Interviewer: An aspartate on a loop just past a helix marks this site on a DUF2007 domain-containing protein from Gammaproteobacteria. The binder is an antibody Fv.

Target: MRRVFSSNDVTETALVRDALVRNGIDVTIQNEHSGHSAVPAFRPPAEIWIRHDHDHDNARRIVGETIAALSTDALPPTWVCSICREENPQSFEACWNCGRDKPGGGRH

Starting design: VH: EVQLVQSGAEVKKPGASVKVSCKASGFTSTNPYVHWVRQRPGQGLEWIGWINTGSGQTMFDPKFQGKARITVDASISTAYLELSRLRSDDTAVYYCSRFDDLYWGQGTLVTVSS VL: AVVMTQTPLSLPVTLGQPASISCKSSQSLLGINLFDNLNWFQQRPGQSPKRLIYLADLRDSGVPDRFSGSGSGTDFTLKISRVEAEDLGVYYCWQRSHFPYTFGQGTKLEIK

The two are predicted to dock like this:
């Protein structure tokens, strides 16, 4: 079995799974319900695995076409904490991991 | 037919400002992002920034922060790039693009000369 | 910022022969979703850029199948299996995995 997709978004995972199944690709999902955890920092993302390695190239194409059809253009911008080096969404004014304030107050 | 039509060429003096428009027509997509890209003469492409036309949020490459401003007038399906304090090295073709960089405007030449 | 390095910067070709363009990033472009947000563009003389490849290896609709993308992480390749006259122009890679989004320097495809 080979992993072909990973996501923290339950809706995205369901759409990708459905696209693979509609195209006759035999799949299994790991961590399917993890997105309902009350502790987001410790939940693993859902993973879609194909059962047969020969399906890998087709599965990758189907997943890619599906996520591109769903995508917004830009990833949210991030900043890296100077203390713990964790990546943070630009909307966070403090590091999610250690609480350090965002450098420079968002100025350039 | 899907089109991005940009405003015409501009000639400016150093220190002036310019506002380039990008009008969308034929779009049925809900993708809200408009990107601006520049190409200086004989050089490659440089990403300037984007606007989310739904929220009004903008993001810029740091080298354009404070230089560029991106706005939208949703009533006429038009995005704008404003460049301030123009210098001769701001001479370039400016492109808008939409829908995950699938559609591009025809480009607008901005010439800055004394 | 992520530096995108294209090689070669100029690629003289003979029509009907293959061509290969390299794009290397200073950081991995592989996302959590297992896809690299790396696009390839063609710019013919006097024209706007046109997207050929998205997510490193997926061809856009209407793009001839002689164009293919490959690679993951930091090393990416655009291949043209048999160069035609309409393929002449400049090719760019562009990453959207990391802010700010950055282009390669471009590779000019020209006749020997």
């Amino acid at each position: 079995m080979r992993r072909v997709f990973s996501s923290n978004d339950v809706t995205e995972t369901a759409l990708v799974r459905d696209a693979l199944v509609r195209n006759g690709i035999d799949v299994t999902i790991q961590n399917e319900h993890s997105g309902h955890s009350a502790v987001p920092a410790f939940r693993p993302p859902a993973e879609i695995w194909i059962r047969h390695d020969h399906d890998h190239d087709n599965a990758r194409r189907i997943v890619g076409e599906t996520i591109a059809a769903l995508s917004t253009d830009a990833l949210p911008p991030t900043w890296v904490c100077s203390i713990c080096r964790e990546e943070n969404p630009q909307s966070f004014e403090a590091c999610w991991n250690c609480g350090r304030d965002k450098p420079g107050g968002g100025r350039h | 037919e899907v089109q991005l039509v940009q405003s015409g060429a501009e000639v400016k003096k150093p220190g002036a400002s310019v506002k380039v428009s990008c009008k969308a027509s034929g779009f049925t997509s809900t993708n809200p992002y408009v990107h601006w890209v520049r190409q200086r003469p004989g050089q490659g492409l440089e990403w300037i920034g984007w606007i989310n036309t739904g929220s009004g949020q903008t993001m810029f490459d740091p080298k354009f922060q404070g230089k560029a401003r991106i706005t939208v007038d949703a009533s006429i399906s038009t995005a704008y790039l404003e460049l301030s304090r123009l210098r001769s090295d701001d001479t370039a073709v400016y492109y808008c693009s939409r829908f995950d960089d699938l559609y591009w405007g025809q480009g607008t030449l901005v010439t800055v000369s004394s | 910022a992520v530096v995108m390095t294209q090689t070669p910067l100029s690629l003289p070709v003979t029509l009907g022969q293959p061509a290969s363009i390299s794009c290397k990033s200073s950081q991995s472009l592989l996302g959590i979703n297992l896809f690299d947000n790396l696009n390839w563009f063609q710019q013919r003389p006097g024209q706007s850029p046109k997207r050929l490849i998205y997510l490193a290896d997926l061809r856009d609709s209407g793009v001839p199948d002689r164009f293919s993308g490959s690679g993951s992480g930091t090393d990416f390749t655009l291949k043209i299996s048999r160069v035609e006259a309409e393929d002449l122009g400049v090719y760019y890679c562009w990453q959207r995995s990391h802010f700010p989004y950055t282009f390669g320097q471009g590779t000019k495809l020209e006749i020997k």

How do they meet?

Designer: Every structure and binding outcome here is predicted, not measured. Numbering runs sequentially along each chain. HC and LC mark the binder's heavy and light chains, and unprefixed residues are the target's. That aspartate, D73, pairs with LC R96 and hydrogen-bonds to HC H35. The light chain also covers the helix around G64 and the strand from R3 to F5. Each mutant builds on the best design so far, the template.

Interviewer: What's the verdict on LC F99L with LC Y101A?

Designer: Neutral: predicted binding is about unchanged, so the template stays. Neither CDR-L3 ring has a steady target contact to lose. The pose shifts, and the leucine only grazes F92.

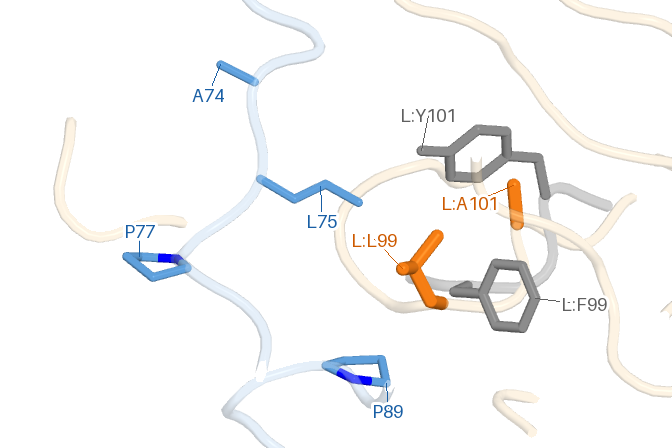
LC F99L and LC Y101A with A74, L75 and P77, showing old side chains in gray, new ones in orange and target residues in blue. These views use one predicted model apiece and draw its polar contacts as dashes; the text follows the consensus of the predictions, so the two can differ.

Interviewer: What consequence do HC D100N and LC L58F have?

Designer: Predicted binding becomes stronger, and this becomes the template. In CDR-H3, asparagine removes a negative charge near D73. In CDR-L2, phenylalanine keeps leucine's contacts with R61 and G64 and adds R60 and E65. The pose shifts, and HC N31 meets S71. Either mutation could be responsible.

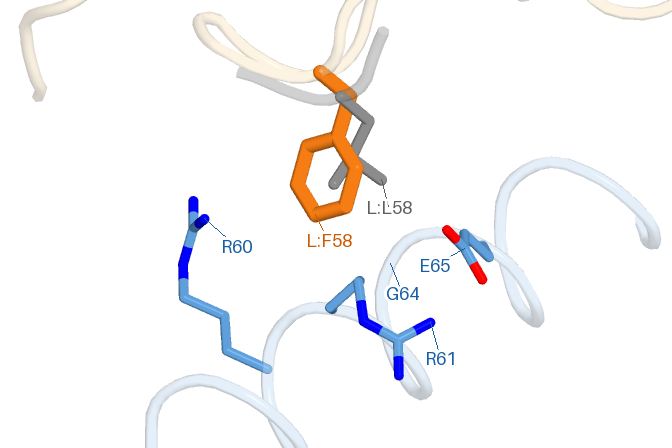
LC L58F with R60, R61, G64 and E65.

Interviewer: Do LC F35E and LC Y54L strengthen the hold?

Designer: No, predicted binding gets far weaker, with no reliable pose. In the template, LC F35 of CDR-L1 lies against R60, V63, G64 and I67, and framework residue LC Y54 covers A68. A carboxylate probably suits that largely nonpolar patch poorly.

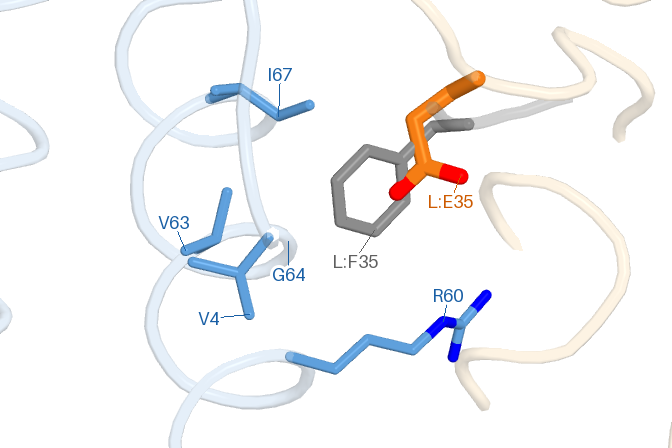
LC F35E overlaid on the template's pose, with V63, G64 and I67.

Interviewer: Your best estimate for LC N33S with LC F35Y?

Designer: They greatly weaken binding, by this estimate, and leave the placement uncertain. LC N33 normally rests on F5. Tyrosine adds only a hydroxyl, but the helix may offer it neither room nor a partner.

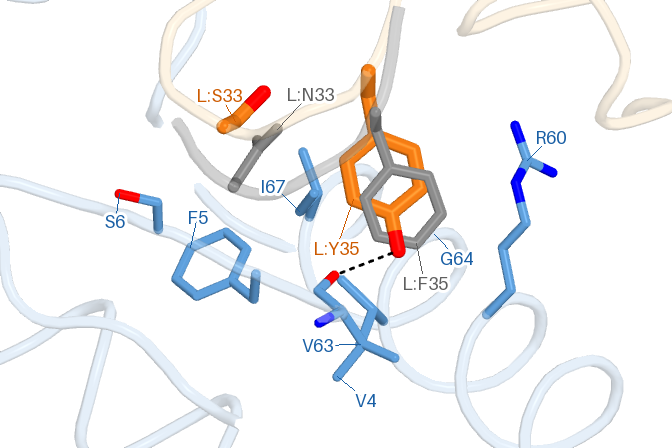
LC F35Y and LC N33S with F5, V63 and I67.

Interviewer: What's the verdict on HC W50N, HC Q57Y and LC L34A?

Designer: Unfavourable, with far weaker predicted binding. The original CDR-H2 residues brush D73 and contact L75, while LC L34 covers R3 and V4. Lost packing is plausible, but without a dependable pose the cause stays open.

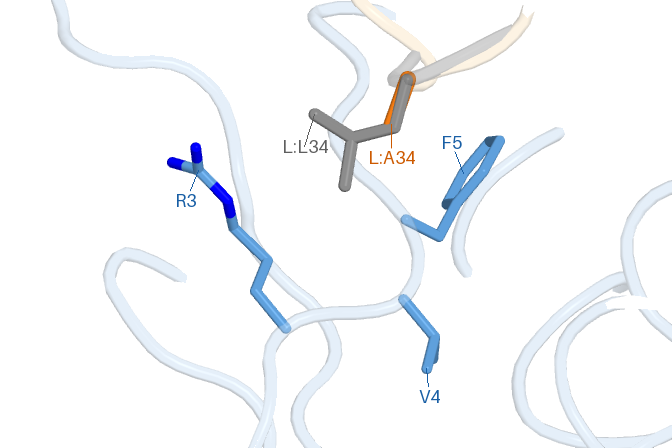
LC L34A overlaid on the template's pose, with R3, V4 and F5.

Interviewer: What follows from HC Y33S, LC F58L and LC F99G?

Designer: Essentially no change in predicted binding, so the template stays. Serine in CDR-H1 keeps tyrosine's hydrogen bond to the D73 backbone, and LC F99 has no steady contact to lose. Leucine retains only G64 and HC N31 leaves S71, apparently at little net cost.

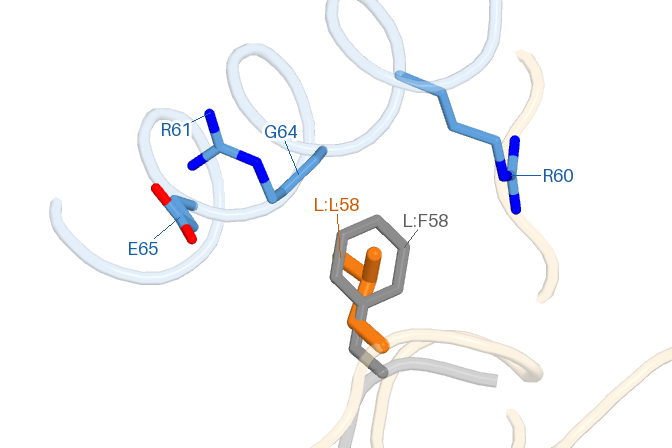
LC F58L with R60, R61, G64 and E65.

Interviewer: Do HC Y33K, LC N33S and LC Y54F tighten the grip?

Designer: No, modelled binding gets weaker. Lysine trades the D73 backbone bond for a salt bridge and a bond to S71, which HC N31 leaves. The light-chain replacements still touch F5 and A68. Hydrogen bonds even appear elsewhere, so the contacts don't readily explain the decline.

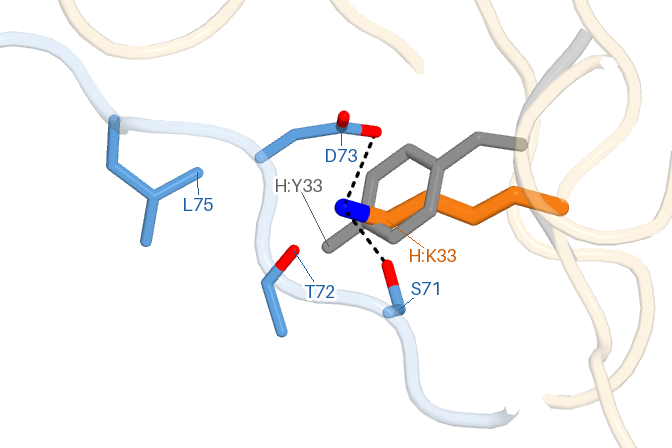
HC Y33K with S71, T72 and D73.

Interviewer: Would you estimate that LC I32N and LC F35Y strengthen, weaken or preserve binding?

Designer: Weaken it greatly, by this prediction, with no trustworthy pose. LC I32 only skims S6 and N8, so suspicion falls again on tyrosine against the helix, though that mutation isn't isolated.

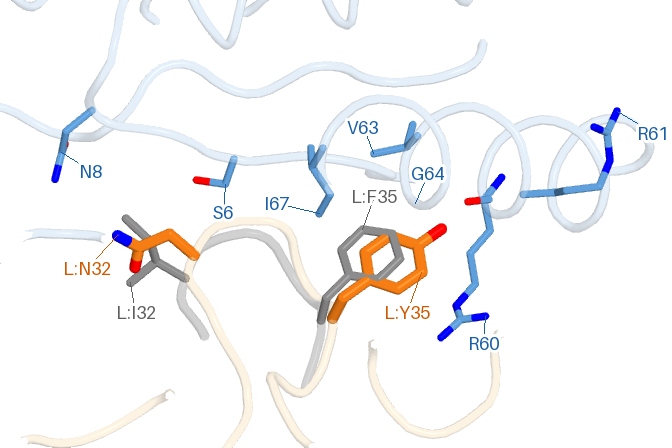
LC F35Y and LC I32N overlaid on the template's pose, with S6, N8, V63 and I67.

Interviewer: And the verdict on LC F35L with LC Y54F?

Designer: Unfavourable: expected binding is far weaker and the pose unresolved. LC Y54F keeps its A68 contact in an earlier mutant, making leucine the likelier cause. Being nonpolar may not suffice where a flat ring covers G64.

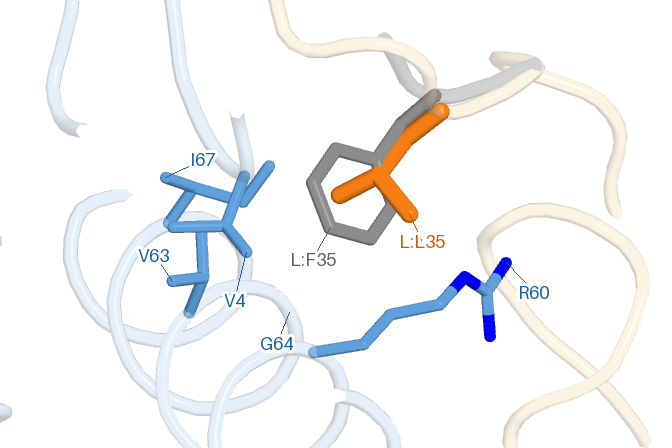
LC F35L overlaid on the template's pose, with V63, G64 and I67.

Interviewer: What effect do LC I32L, LC L55H and LC F58Y have?

Designer: Computed binding becomes much weaker, and no convincing pose emerges. LC L55 ordinarily sits on G64 and I67, with LC F58 on the same helix. Both replacements bring polar groups that may be costly to bury there.

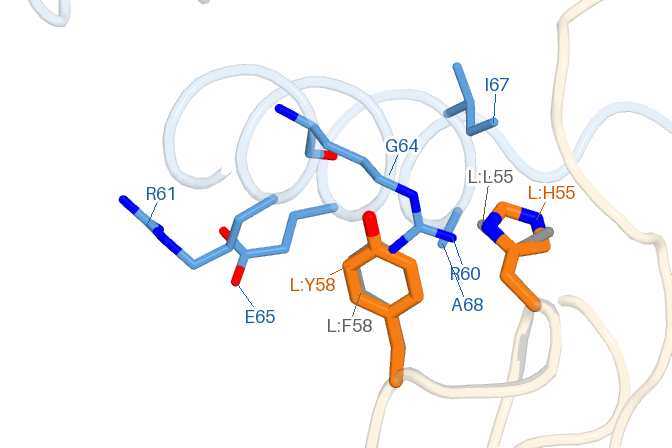
LC F58Y and LC L55H overlaid on the template's pose, with R61, G64 and I67.

Interviewer: Do LC L34V and LC Y101W strengthen binding?

Designer: No, it is predicted to weaken. The pose shifts, with valine keeping R3 and V4 and adding F5. Tryptophan loses tyrosine's light touch on D73 and A74, perhaps through bulk, but the contacts give no clear explanation.

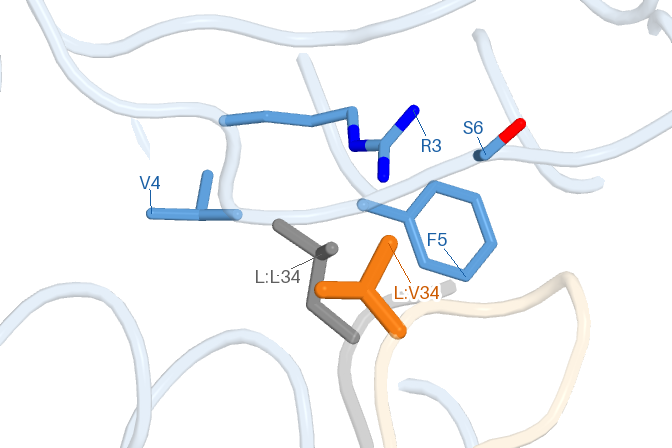
LC L34V with R3, V4 and F5.

Interviewer: What's your estimate for LC L34G with LC F58L?

Designer: Weaker binding, as modelled. Glycine gives up R3 and V4, leucine gives up R60 and E65, and the pose shifts, with LC I32 gaining a backbone bond to S6. Since an earlier mutant tolerates LC F58L, the lost strand packing probably matters more.

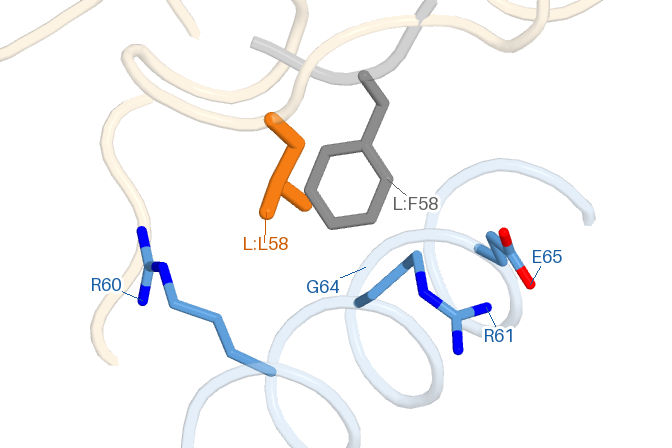
LC F58L with R60, R61, G64 and E65.

Interviewer: What's the verdict on HC Y33N, HC F99L and LC L55F?

Designer: Favourable: predicted binding improves, and all three enter the template. Asparagine hydrogen-bonds to the D73 side chain instead of its backbone. Leucine sheds only faint contacts with A69 and S71, while phenylalanine keeps G64 and I67 and reaches A68. Better polar pairing and broader helix coverage may both contribute.

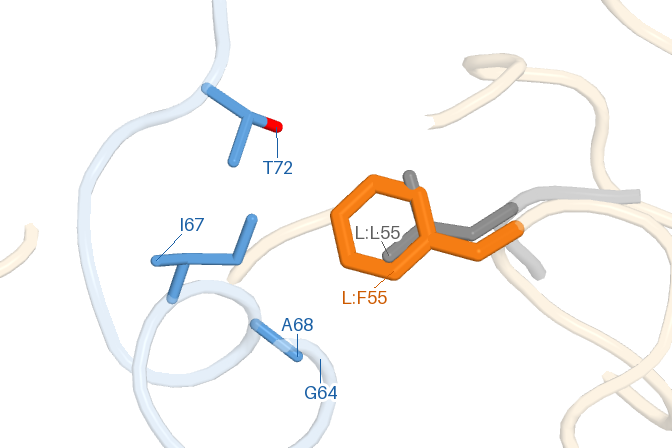
LC L55F with G64, I67, A68 and T72.

Interviewer: What consequence do LC F35E and LC F55Q have?

Designer: Predicted binding becomes far weaker, without a credible pose. Both rings that cover G64 and I67 give way to polar side chains, which presumably prefer water to this surface.

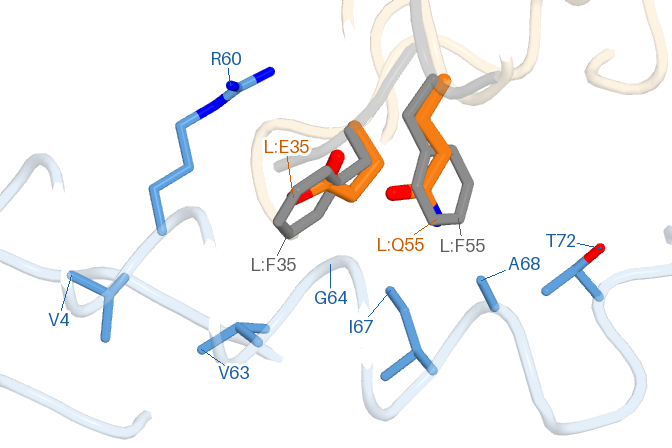
LC F35E and LC F55Q overlaid on the template's pose, with V63, G64, I67 and A68.

Interviewer: Do HC N31D and LC F58V improve the hold?

Designer: No, expected binding gets far weaker. Aspartate still touches S71 but puts negative charge near D73. Valine loses the ring's helix contacts, and LC Y101 lets go of A74. Repulsion and short reach are both plausible causes.

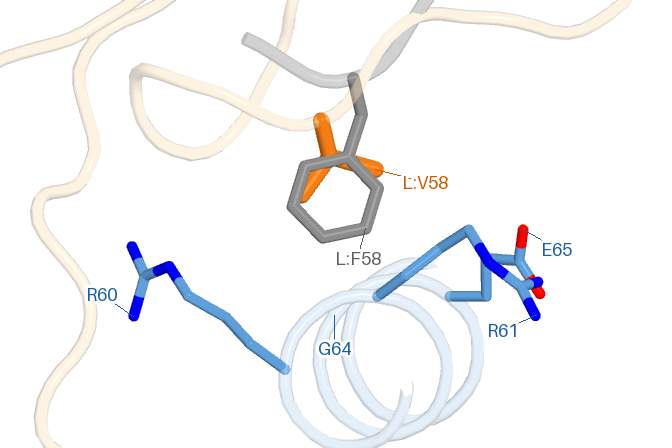
LC F58V with R60, R61, G64 and E65.

Interviewer: Your best estimate for LC I32T with LC F58A?

Designer: Much weaker binding, by this estimate. Threonine still grazes S6, but alanine, like valine, seems too short to reach the helix. The pose shifts, breaking hydrogen bonds from HC N100 to T72 and from LC Y101 to A74.

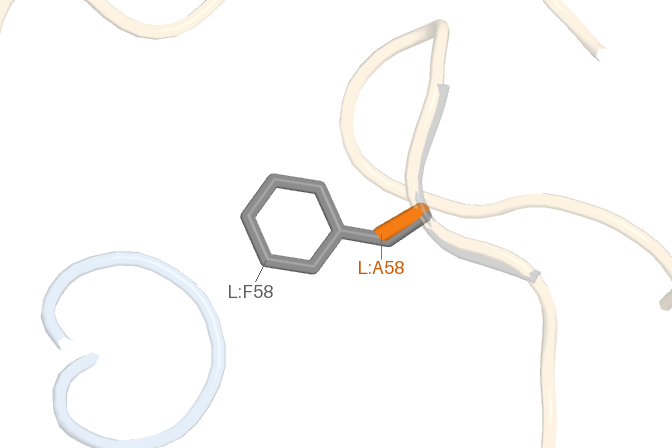
LC F58A, with the template overlaid on the mutant's pose.

Interviewer: What's the verdict on HC D101N with LC F99Y?

Designer: Favourable: computed binding improves, and both join the template. Where phenylalanine has no lasting contact, tyrosine hydrogen-bonds to the A74 backbone and rests against A74 and P77. HC W50 and HC N100 gain loop contacts, while HC N33 loses its packing on D73. HC position 101 has no steady contact either way, but could help indirectly.

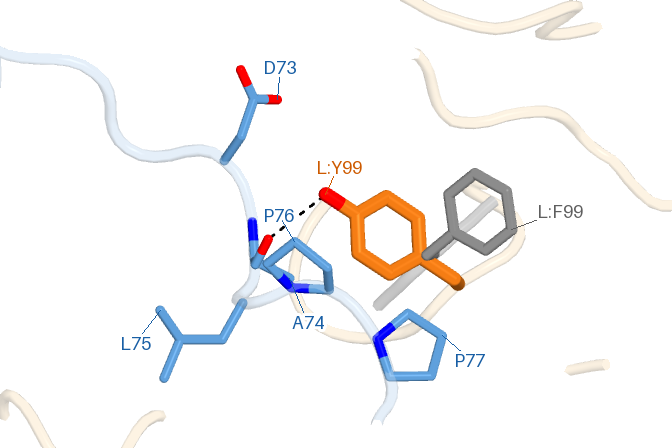
LC F99Y with A74, P76 and P77.

Interviewer: What follows from HC N100D, LC I32V and LC S97L?

Designer: Predicted binding becomes weaker. HC N100 hydrogen-bonds to the backbone of A68, L70 and T72, and aspartate loses all of that, probably because its side chain cannot donate hydrogen bonds and D73 repels it. The pose shifts, parting HC N31 from L70 and breaking HC H35's bond to D73. The light-chain mutations forfeit only glancing contacts.

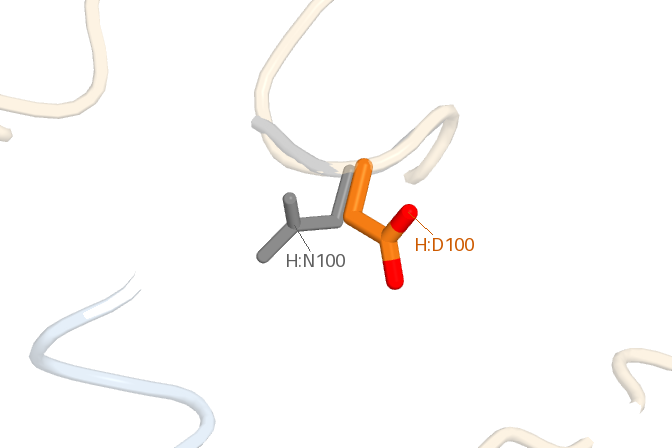
HC N100D, with the template overlaid on the mutant's pose.

Interviewer: Which design comes out best?

Designer: The one carrying HC Y33N, HC F99L, HC D100N, HC D101N, LC L55F, LC L58F and LC F99Y. It is predicted to bind far better than the start.

Final design: VH: EVQLVQSGAEVKKPGASVKVSCKASGFTSTNPNVHWVRQRPGQGLEWIGWINTGSGQTMFDPKFQGKARITVDASISTAYLELSRLRSDDTAVYYCSRLNNLYWGQGTLVTVSS VL: AVVMTQTPLSLPVTLGQPASISCKSSQSLLGINLFDNLNWFQQRPGQSPKRLIYFADFRDSGVPDRFSGSGSGTDFTLKISRVEAEDLGVYYCWQRSHYPYTFGQGTKLEIK

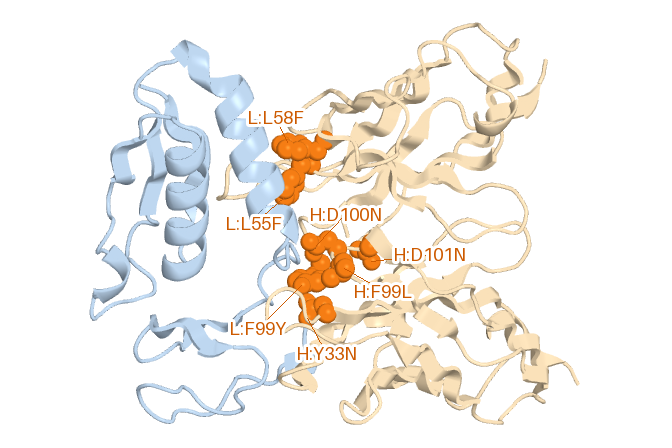
The final complex, with the target pale blue, the binder pale orange and side chains that differ from the start as orange spheres.

Interviewer: So what does this target want from a binder?

Designer: The predictions favour phenylalanines at LC positions 35, 55 and 58, around G64, whose lack of a side chain probably lets rings lie close. LC L34 covers the neighbouring strand, and LC D57 pairs with R60. Along the loop they favour polar partners: HC N33, HC H35, LC R96 and LC Y101 for D73, and the donors HC N100 and LC Y99 for the backbone.

Because the mutations come in groups, single-position rules are inferences. Still, the predictions argue against replacing LC F35, even with tyrosine or leucine, against polar side chains at LC 55, and against shrinking LC 34 or going smaller than leucine at LC 58. They also disfavour negative charge beside D73.